# Editing a helical minibinder against TsaE

The binder covered a surface of the bacterial tRNA threonylcarbamoyladenosine biosynthesis protein TsaE made mostly of loops, where aspartates and glutamates lay alongside a proline, several leucines and an arginine. All structures and binding effects described here were predicted by computation, not measured in a laboratory.

Target sequence: MNENCFTFYSVSPTETEVFGETIGRLSGGGELLLLEGTLGAGKTVMVKGIAKGLDIKNEIVSPTFIIIRSYKGRLILNHIDLYRIDSIDGLGLEEYLDDEDSITVIEWGEKLLNHLPLDEYLLVRIDVVDENSREIVLEPRGERYIEYTRRIKDGISGY

Starting binder: MIEEFKKIFEEVLKNNDDAGFLALSDEIDAVIAKASPEEREKYTKLKKEFRKKYYREKKKRKQ

Folding the sequences together gives this model.
Amino acid sequence: MNENCFTFYSVSPTETEVFGETIGRLSGGGELLLLEGTLGAGKTVMVKGIAKGLDIKNEIVSPTFIIIRSYKGRLILNHIDLYRIDSIDGLGLEEYLDDEDSITVIEWGEKLLNHLPLDEYLLVRIDVVDENSREIVLEPRGERYIEYTRRIKDGISGY
Amino acid sequence: MIEEFKKIFEEVLKNNDDAGFLALSDEIDAVIAKASPEEREKYTKLKKEFRKKYYREKKKRKQ
């Protein structure tokens, strides 16, 4: 485990959503989050939390078929789901990198690492521990995301 | 050091060198980590410019 990583043990979907809320609250814009986890791991619950942290009032629904759905809050949330995708050609995902007015959150986002040379991102791995419990690991790449991870860690622990 | 990074980036971009792009980004991050606040801003801006150009060219080549 890289010393820049942060591990959080969630004991319920509510805790996972609150973790996501902290991520959304601390976003300053331009972030790229890659969510990794099996079906039912809690990726969409995490996105619901992020949306709540951005003051988005909309119901969050995974865009599995339409691939991309955007919501407006304190920042624009670009919610992307690559579950059905084998190739990113023609999707224009490059446009979502470094858009300071938005945060981009990609379910099955680790797939993007096979298609673009990404130098900066936050990988959020959600591993199932039991029916209600998850191990959430933040794995940053780049100084920006190392600092973001530190702020999230501090926000979770109240310090 | 900014001019040296620019020379390296132009070669990386010309050659469509993904590994070189990632390595250059890591080197700039190492500078940012140890830089004064003023120097950090300069290198952060440079990195953003490189990223915009590199991803724009990736998109063009796929079109």

The binder had 63 residues and met the target through helices 2 and 3; every residue numbered above 63 belongs to the target. Each step edited the baseline, meaning the best design up to that point.

## The binder's side chains around target Pro117

Step 1 combined Phe21Thr in helix 2 with Tyr55Arg in helix 3, and the pair seemed strongly unfavorable to predicted binding. Phe21 had rested against target Pro117 and Asp119. Tyr55 had touched Leu97 and hydrogen-bonded to Asp119 and the Pro117 backbone. The variant could not be placed reliably, perhaps because polar side chains had replaced aromatic cover for this loop.

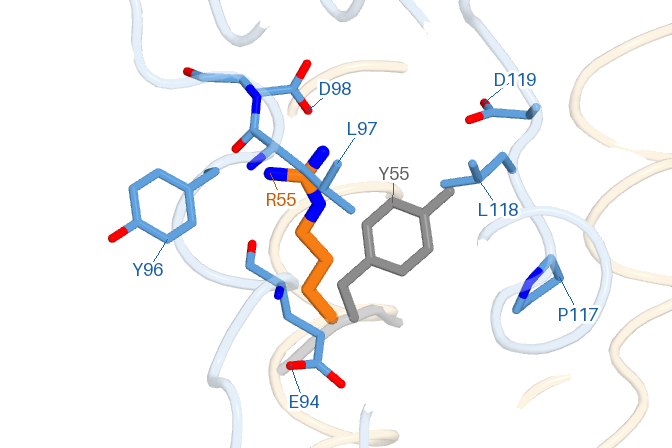
Tyr55Arg laid onto the earlier pose near target Leu97, Pro117 and Asp119, with the old side chain gray, the new one orange and target residues blue. The close-ups each come from a single predicted structure, whose polar contacts are dashed; only those that persist from model to model count as bonds in the text.

In step 2, Tyr54Phe and Tyr55Lys in helix 3 sharply decreased the computed affinity. Tyr54 had lain against target Pro117, and phenylalanine preserved its ring, yet no dependable binding mode emerged. The lysine, a charge next to a nonpolar patch, was the likelier cause, although the edits were not separated.

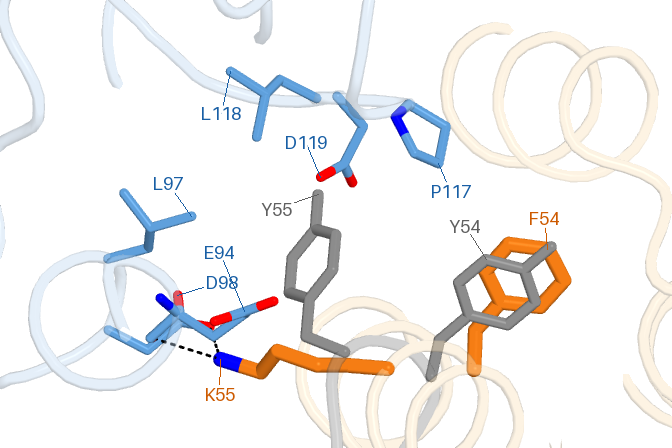
Tyr54Phe and Tyr55Lys beside target Leu97, Pro117 and Asp119.

Step 3 paired Glu10Lys with Tyr55Leu, which I called a predicted winner. Position 10, in helix 1, made no lasting target contact in either form. Leu55 gave up the tyrosine's hydrogen bonds and Leu97 contact and settled against Pro117, a natural partner for an aliphatic side chain. Elsewhere, binder Ile32 reached Glu143, Arg51 stopped packing against Glu120, and the Lys59–Glu95 and Lys62–Glu94 salt bridges disappeared. The gain might have come from nonpolar fit or from a more positive binder facing an acidic surface. Both edits entered the baseline.

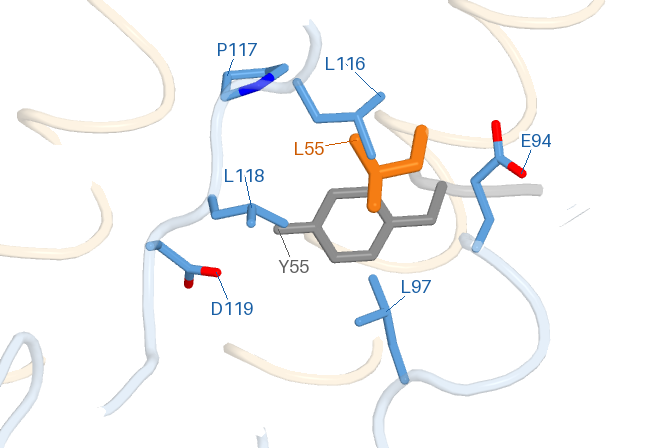
Tyr55Leu among target Leu97, Leu116, Pro117 and Asp119.

For step 4, Arg51Asn with Tyr54Leu, the call was that modelled binding was far down. Arg51, in helix 3, had formed salt bridges with target Asp98, Asp119 and Glu120, while Tyr54 had covered Pro117. The variant had no trustworthy placement. A short, neutral asparagine probably could not span those carboxylates, though losing the ring may also have mattered.

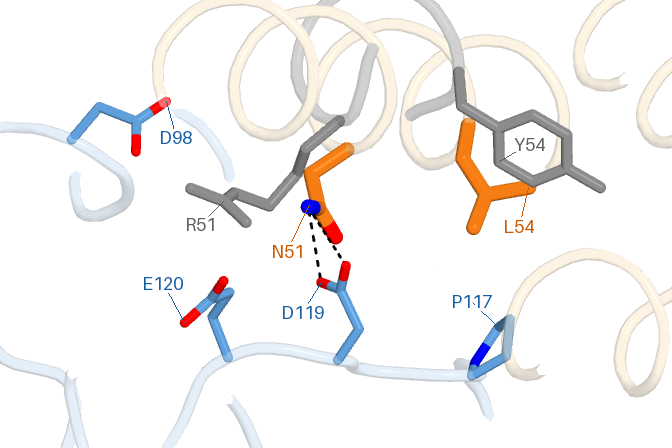
Arg51Asn and Tyr54Leu with target Asp98, Pro117, Asp119 and Glu120.

## The edges of the interface

Step 5 put Ile32Lys and Lys58Asn into the baseline, where they seemed inconsequential for predicted binding. Ile32 in helix 2 had touched target Glu143, and Lys58 in helix 3 had touched Pro117; neither replacement held a contact. Binder Lys59 gained a salt bridge to Glu94, while losses elsewhere included the Lys62 bridge to Asp89. These outer contacts appeared dispensable or exchangeable, and the edits were not kept.

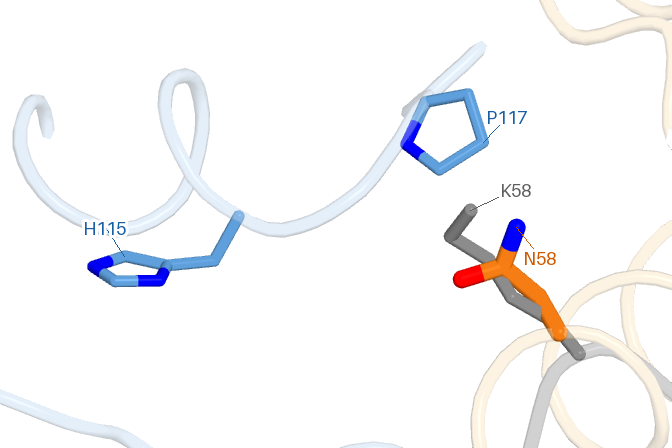
Lys58Asn near target His115 and Pro117.

In step 6, Thr44Arg alone increased the binder's computed affinity. The threonine, in helix 3, had not engaged the target consistently. Arginine lay against Glu143 and formed salt bridges with Glu143 and Glu147, so its length and charge plausibly let it reach acids that threonine could not. The edit was carried forward.

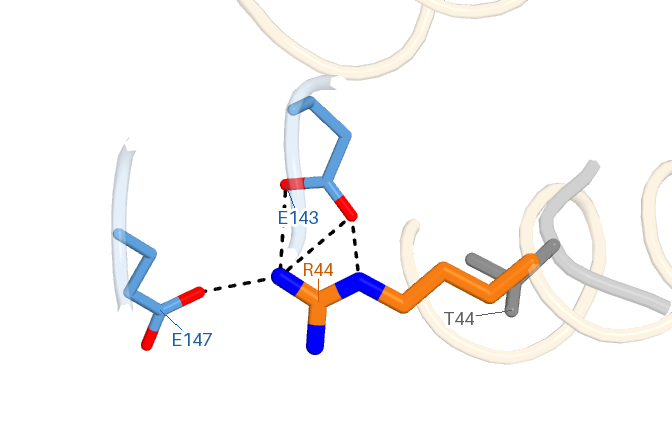
Thr44Arg with target Glu143 and Glu147.

Step 7 was Lys58His, which I called neutral for predicted binding. Histidine leaned on target Pro117 as lysine had, and binder Lys62 lost its bridge to Asp89. As in step 5, position 58 looked tolerant. The baseline retained lysine.

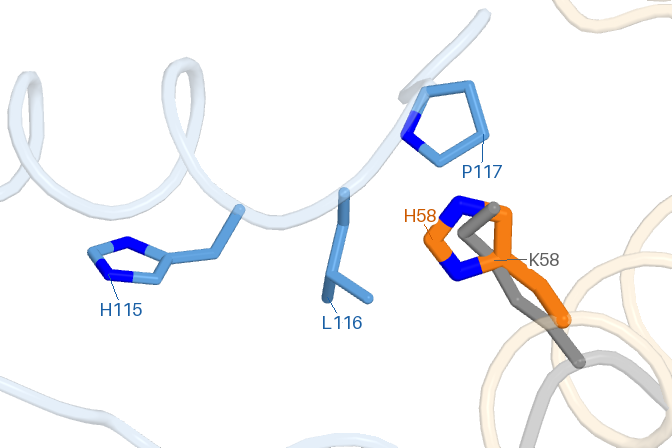
Lys58His beside target His115, Leu116 and Pro117.

For step 8, Glu27Gln with Val31Ala in helix 2, expected binding was up. Neither position had a persistent target contact before or after, so the contacts did not explain the gain. Removing a negative charge or adjusting the packing between helices were both possibilities. Both edits joined the baseline.

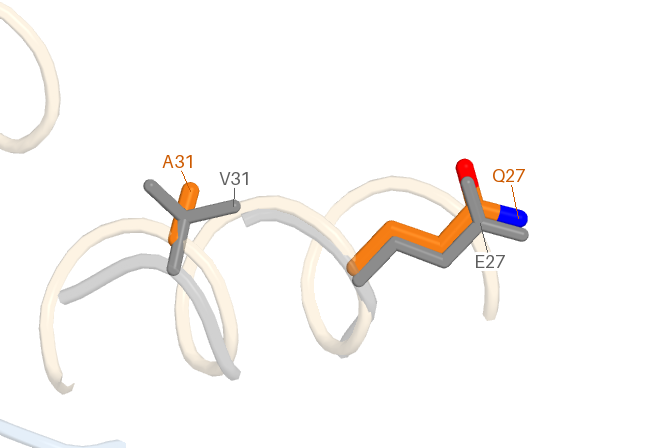
Glu27Gln and Val31Ala, with no target residue near enough to be drawn.

## The center of the interface, around target Asp119

Step 9 introduced Lys48Gln and Arg51Glu in helix 3, which seemed highly unfavorable to modelled binding. Lys48 had bridged to target Glu100, lain against Asp98 and hydrogen-bonded to its backbone. Arg51 had paired with Asp98, Asp119 and Glu120. No convincing complex was found, probably because removing one positive charge and reversing the other left an acid facing acids.

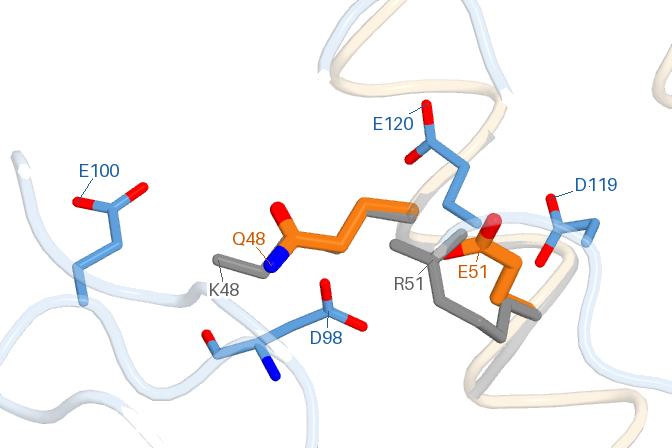
Lys48Gln and Arg51Glu laid onto the earlier pose, with target Asp98, Glu100, Asp119 and Glu120.

In step 10, Leu22Ile and Asp26Trp in helix 2 greatly lowered the predicted affinity. Ile22 kept leucine's contact with target Pro117 but lost Asp119. Asp26 had formed a salt bridge with Arg141, whereas tryptophan only grazed Asp119. Binder Lys48 also came close to the like-charged Arg144. Leaving Arg141 without its acidic partner may have accounted for part of the loss.

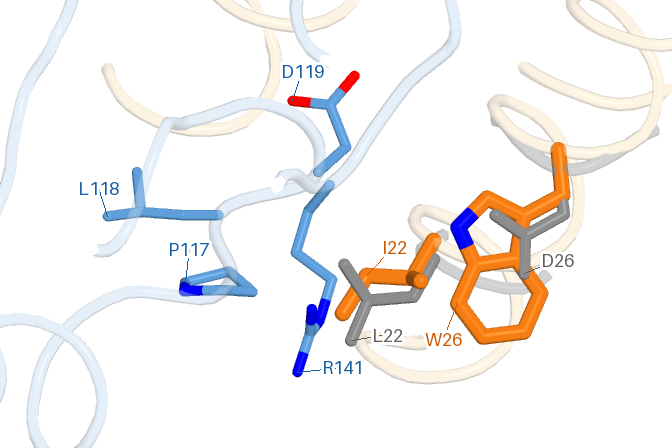
Leu22Ile and Asp26Trp near target Pro117, Asp119 and Arg141.

Step 11 joined Asp29His to Leu55Arg, a pair I called a heavy loser in the prediction. Asp29, in helix 2, had touched target Glu143 and hydrogen-bonded to its backbone, despite sitting near the like-charged Glu120. His29 instead hydrogen-bonded to Glu120 and touched Gly142. Arg55 exchanged leucine's Pro117 contact for Leu97 and a salt bridge with Asp98. The new polar interactions apparently did not repay what had been given up.

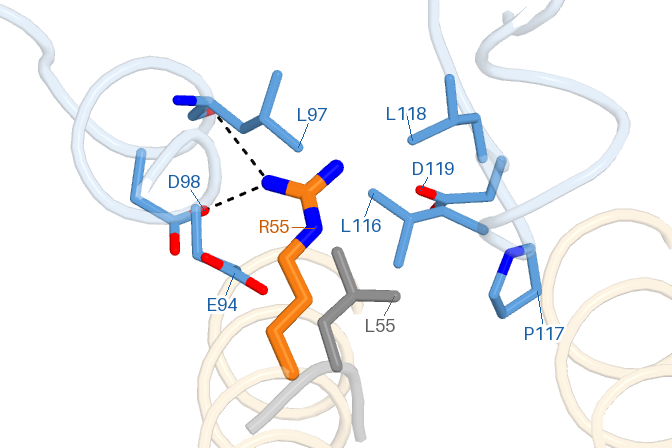
Leu55Arg with target Leu97, Asp98 and Pro117.

For step 12, Val12Ile with Leu55Tyr, computed binding was flat. Position 12, in helix 1, stayed out of regular contact. The restored tyrosine lay against target Leu97, Leu116 and Pro117 and hydrogen-bonded to the Pro117 backbone. Either leucine or tyrosine seemed to serve, which cautioned against crediting step 3 to leucine alone. The baseline was unchanged.

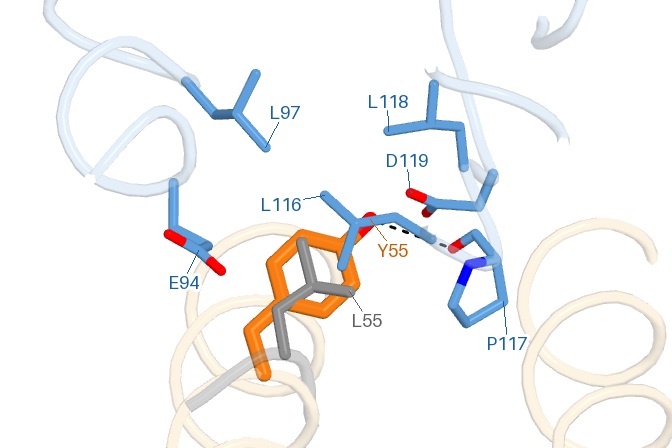
Leu55Tyr among target Leu97, Leu116 and Pro117.

Step 13 made Asp18His and Phe21Val in helix 2, and these appeared very unfavorable to predicted binding. Both positions still touched target Pro117, but valine lacked the phenylalanine's contact with Asp119. Binder Leu55 and Lys58 also came away from Pro117, while Leu22 reached Arg141. Together with step 1, this suggested that the large ring helped seat the loop, though Phe21 was never edited alone.

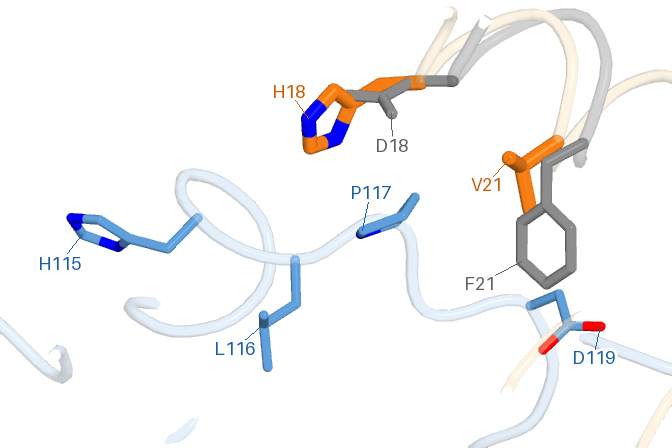
Asp18His and Phe21Val beside target His115, Pro117 and Asp119.

In step 14, Lys47His and Arg51His in helix 3 steeply decreased the modelled affinity. Lys47 had bridged to target Glu120, alongside the salt bridges of Arg51. The binder now adopted a different pose, with His47 against Ile66 and Ile68, and His51 against Ile68 and hydrogen-bonded to Ser70 and Tyr96. Histidines, shorter and mostly uncharged, probably could not hold the acidic site.

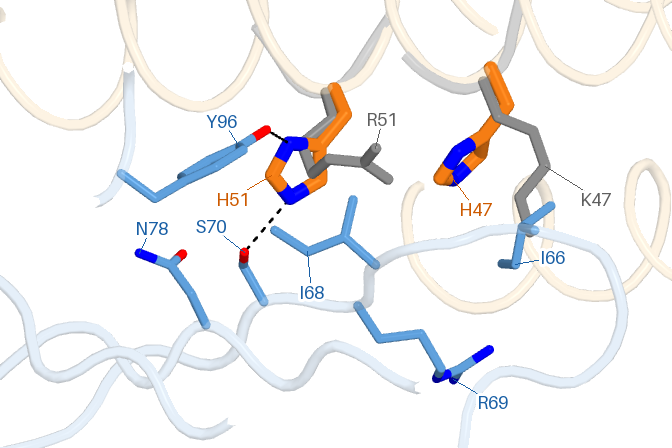
Lys47His and Arg51His, with the old binder laid onto the new pose near target Ile66, Ile68, Ser70 and Tyr96.

Step 15 combined Leu22Lys with Arg51Lys, which I called a predicted loser by a wide margin. Position 22 moved from target Pro117 and Asp119 to Leu118 and Arg141, bringing a positive side chain against another. Lys51 kept the bridges to Asp119 and Glu120 but missed Asp98. Either the leucine's nonpolar packing or the arginine's broad charged group, or both, may have been needed.

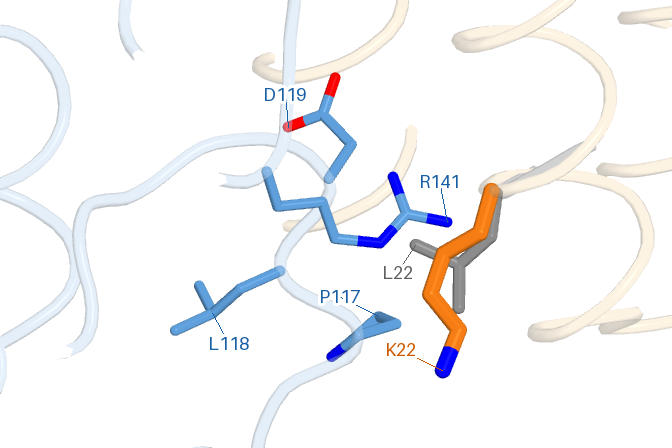
Leu22Lys with target Pro117, Leu118, Asp119 and Arg141.

## The binder's side chains around target Glu143

For step 16, Asp29Arg with Ile32Lys, expected binding was far down. Both original helix 2 residues had touched target Glu143, and the variant could not be positioned with any certainty. Because Ile32Lys had been tolerated in step 5, suspicion fell on Arg29, or on crowding of positive charges now that binder Arg44 was present.

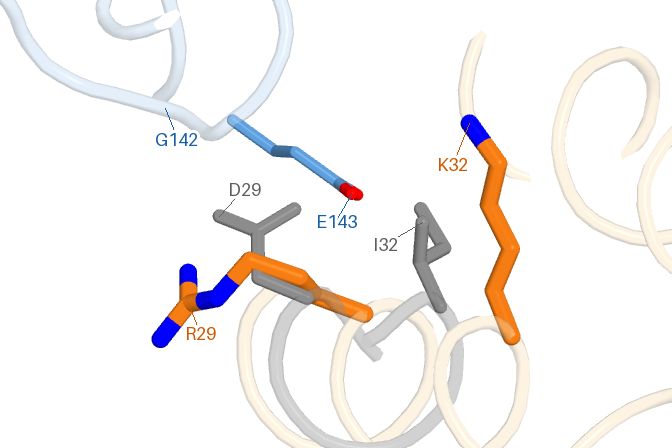
Asp29Arg and Ile32Lys near target Gly142 and Glu143.

Step 17 placed Asp29Tyr and Arg44Lys in the baseline, where they seemed strongly unfavorable to computed binding. Tyr29 lay against target Glu143 and Ile146 without the aspartate's backbone hydrogen bond. Lys44 only brushed Glu143, where arginine had packed and formed a salt bridge. Binder Arg51 also lost its bridge to Glu120, although Lys47 gained one to Asp119. A looser hold on Glu143 was a plausible cause.

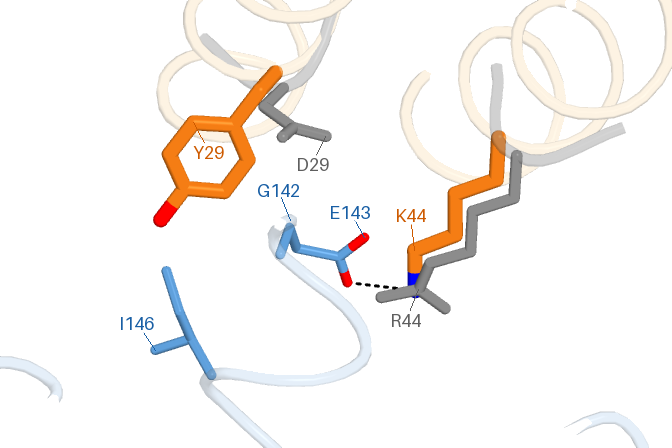
Asp29Tyr and Arg44Lys with target Gly142, Glu143 and Ile146.

In step 18, Asp29His and Ile32Asn greatly reduced the predicted affinity. His29 preserved the aspartate's packing and backbone hydrogen bond at target Glu143. Asn32 replaced isoleucine's packing with a hydrogen bond to the same glutamate, and binder Arg44 lost its salt bridge there. The new arrangement may have displaced a more valuable interaction.

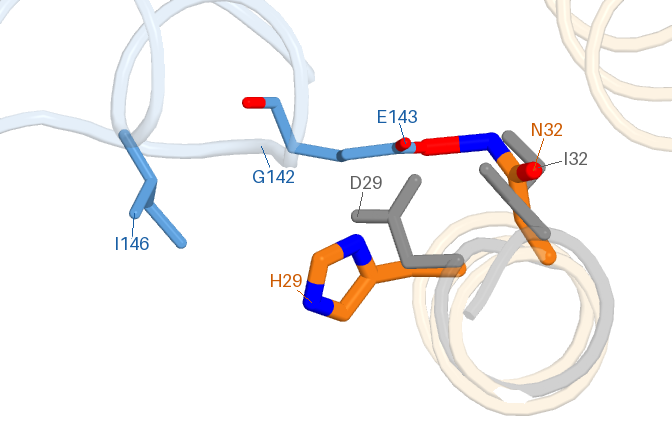
Asp29His and Ile32Asn beside target Gly142, Glu143 and Ile146.

## The whole interface

The best design was the baseline from step 8, carrying Glu10Lys, Glu27Gln, Val31Ala, Thr44Arg and Tyr55Leu. It was predicted to bind far better than the start, and its interface was modelled with confidence.

Final binder: MIEEFKKIFKEVLKNNDDAGFLALSDQIDAAIAKASPEEREKYRKLKKEFRKKYLREKKKRKQ

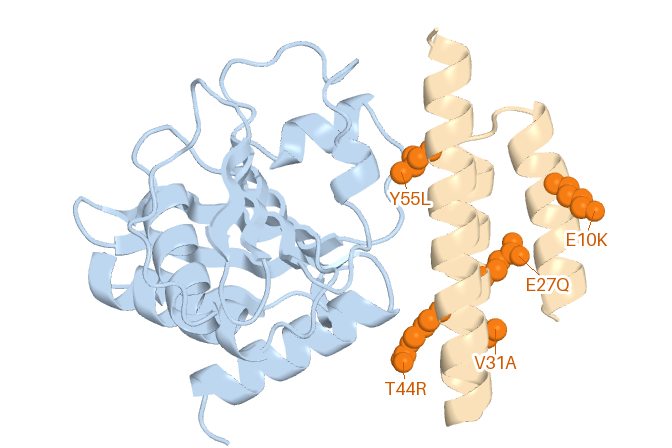
The final complex, with the target pale blue, the binder pale orange and side chains that differ from the start as orange spheres.

The predictions favored long, positive side chains on helix 3 facing the target's acids: Arg51 at Asp98, Asp119 and Glu120, Lys47 at Glu120, Lys48 at Glu100, and Arg44 at Glu143. Arg44 was the only gain isolated by a single edit, and most other preferences were inferred from pairs. Around target Pro117, the favored residues were nonpolar or aromatic: binder Phe21, Leu22, Tyr54, and leucine or tyrosine at 55. Helix 2 added Asp26 for target Arg141, Asp29 for the Glu143 backbone, and the unedited Ser25, hydrogen-bonded to Asp119.

The predictions disfavored designs that replaced binder Arg51, even with lysine, shrank Phe21, put a positive charge at 22 or 55, or gave up Asp26 or Asp29. Although this surface was acidic, added positive charge appeared to suit it only where the packing around Pro117 and the contacts with Glu143 stayed intact.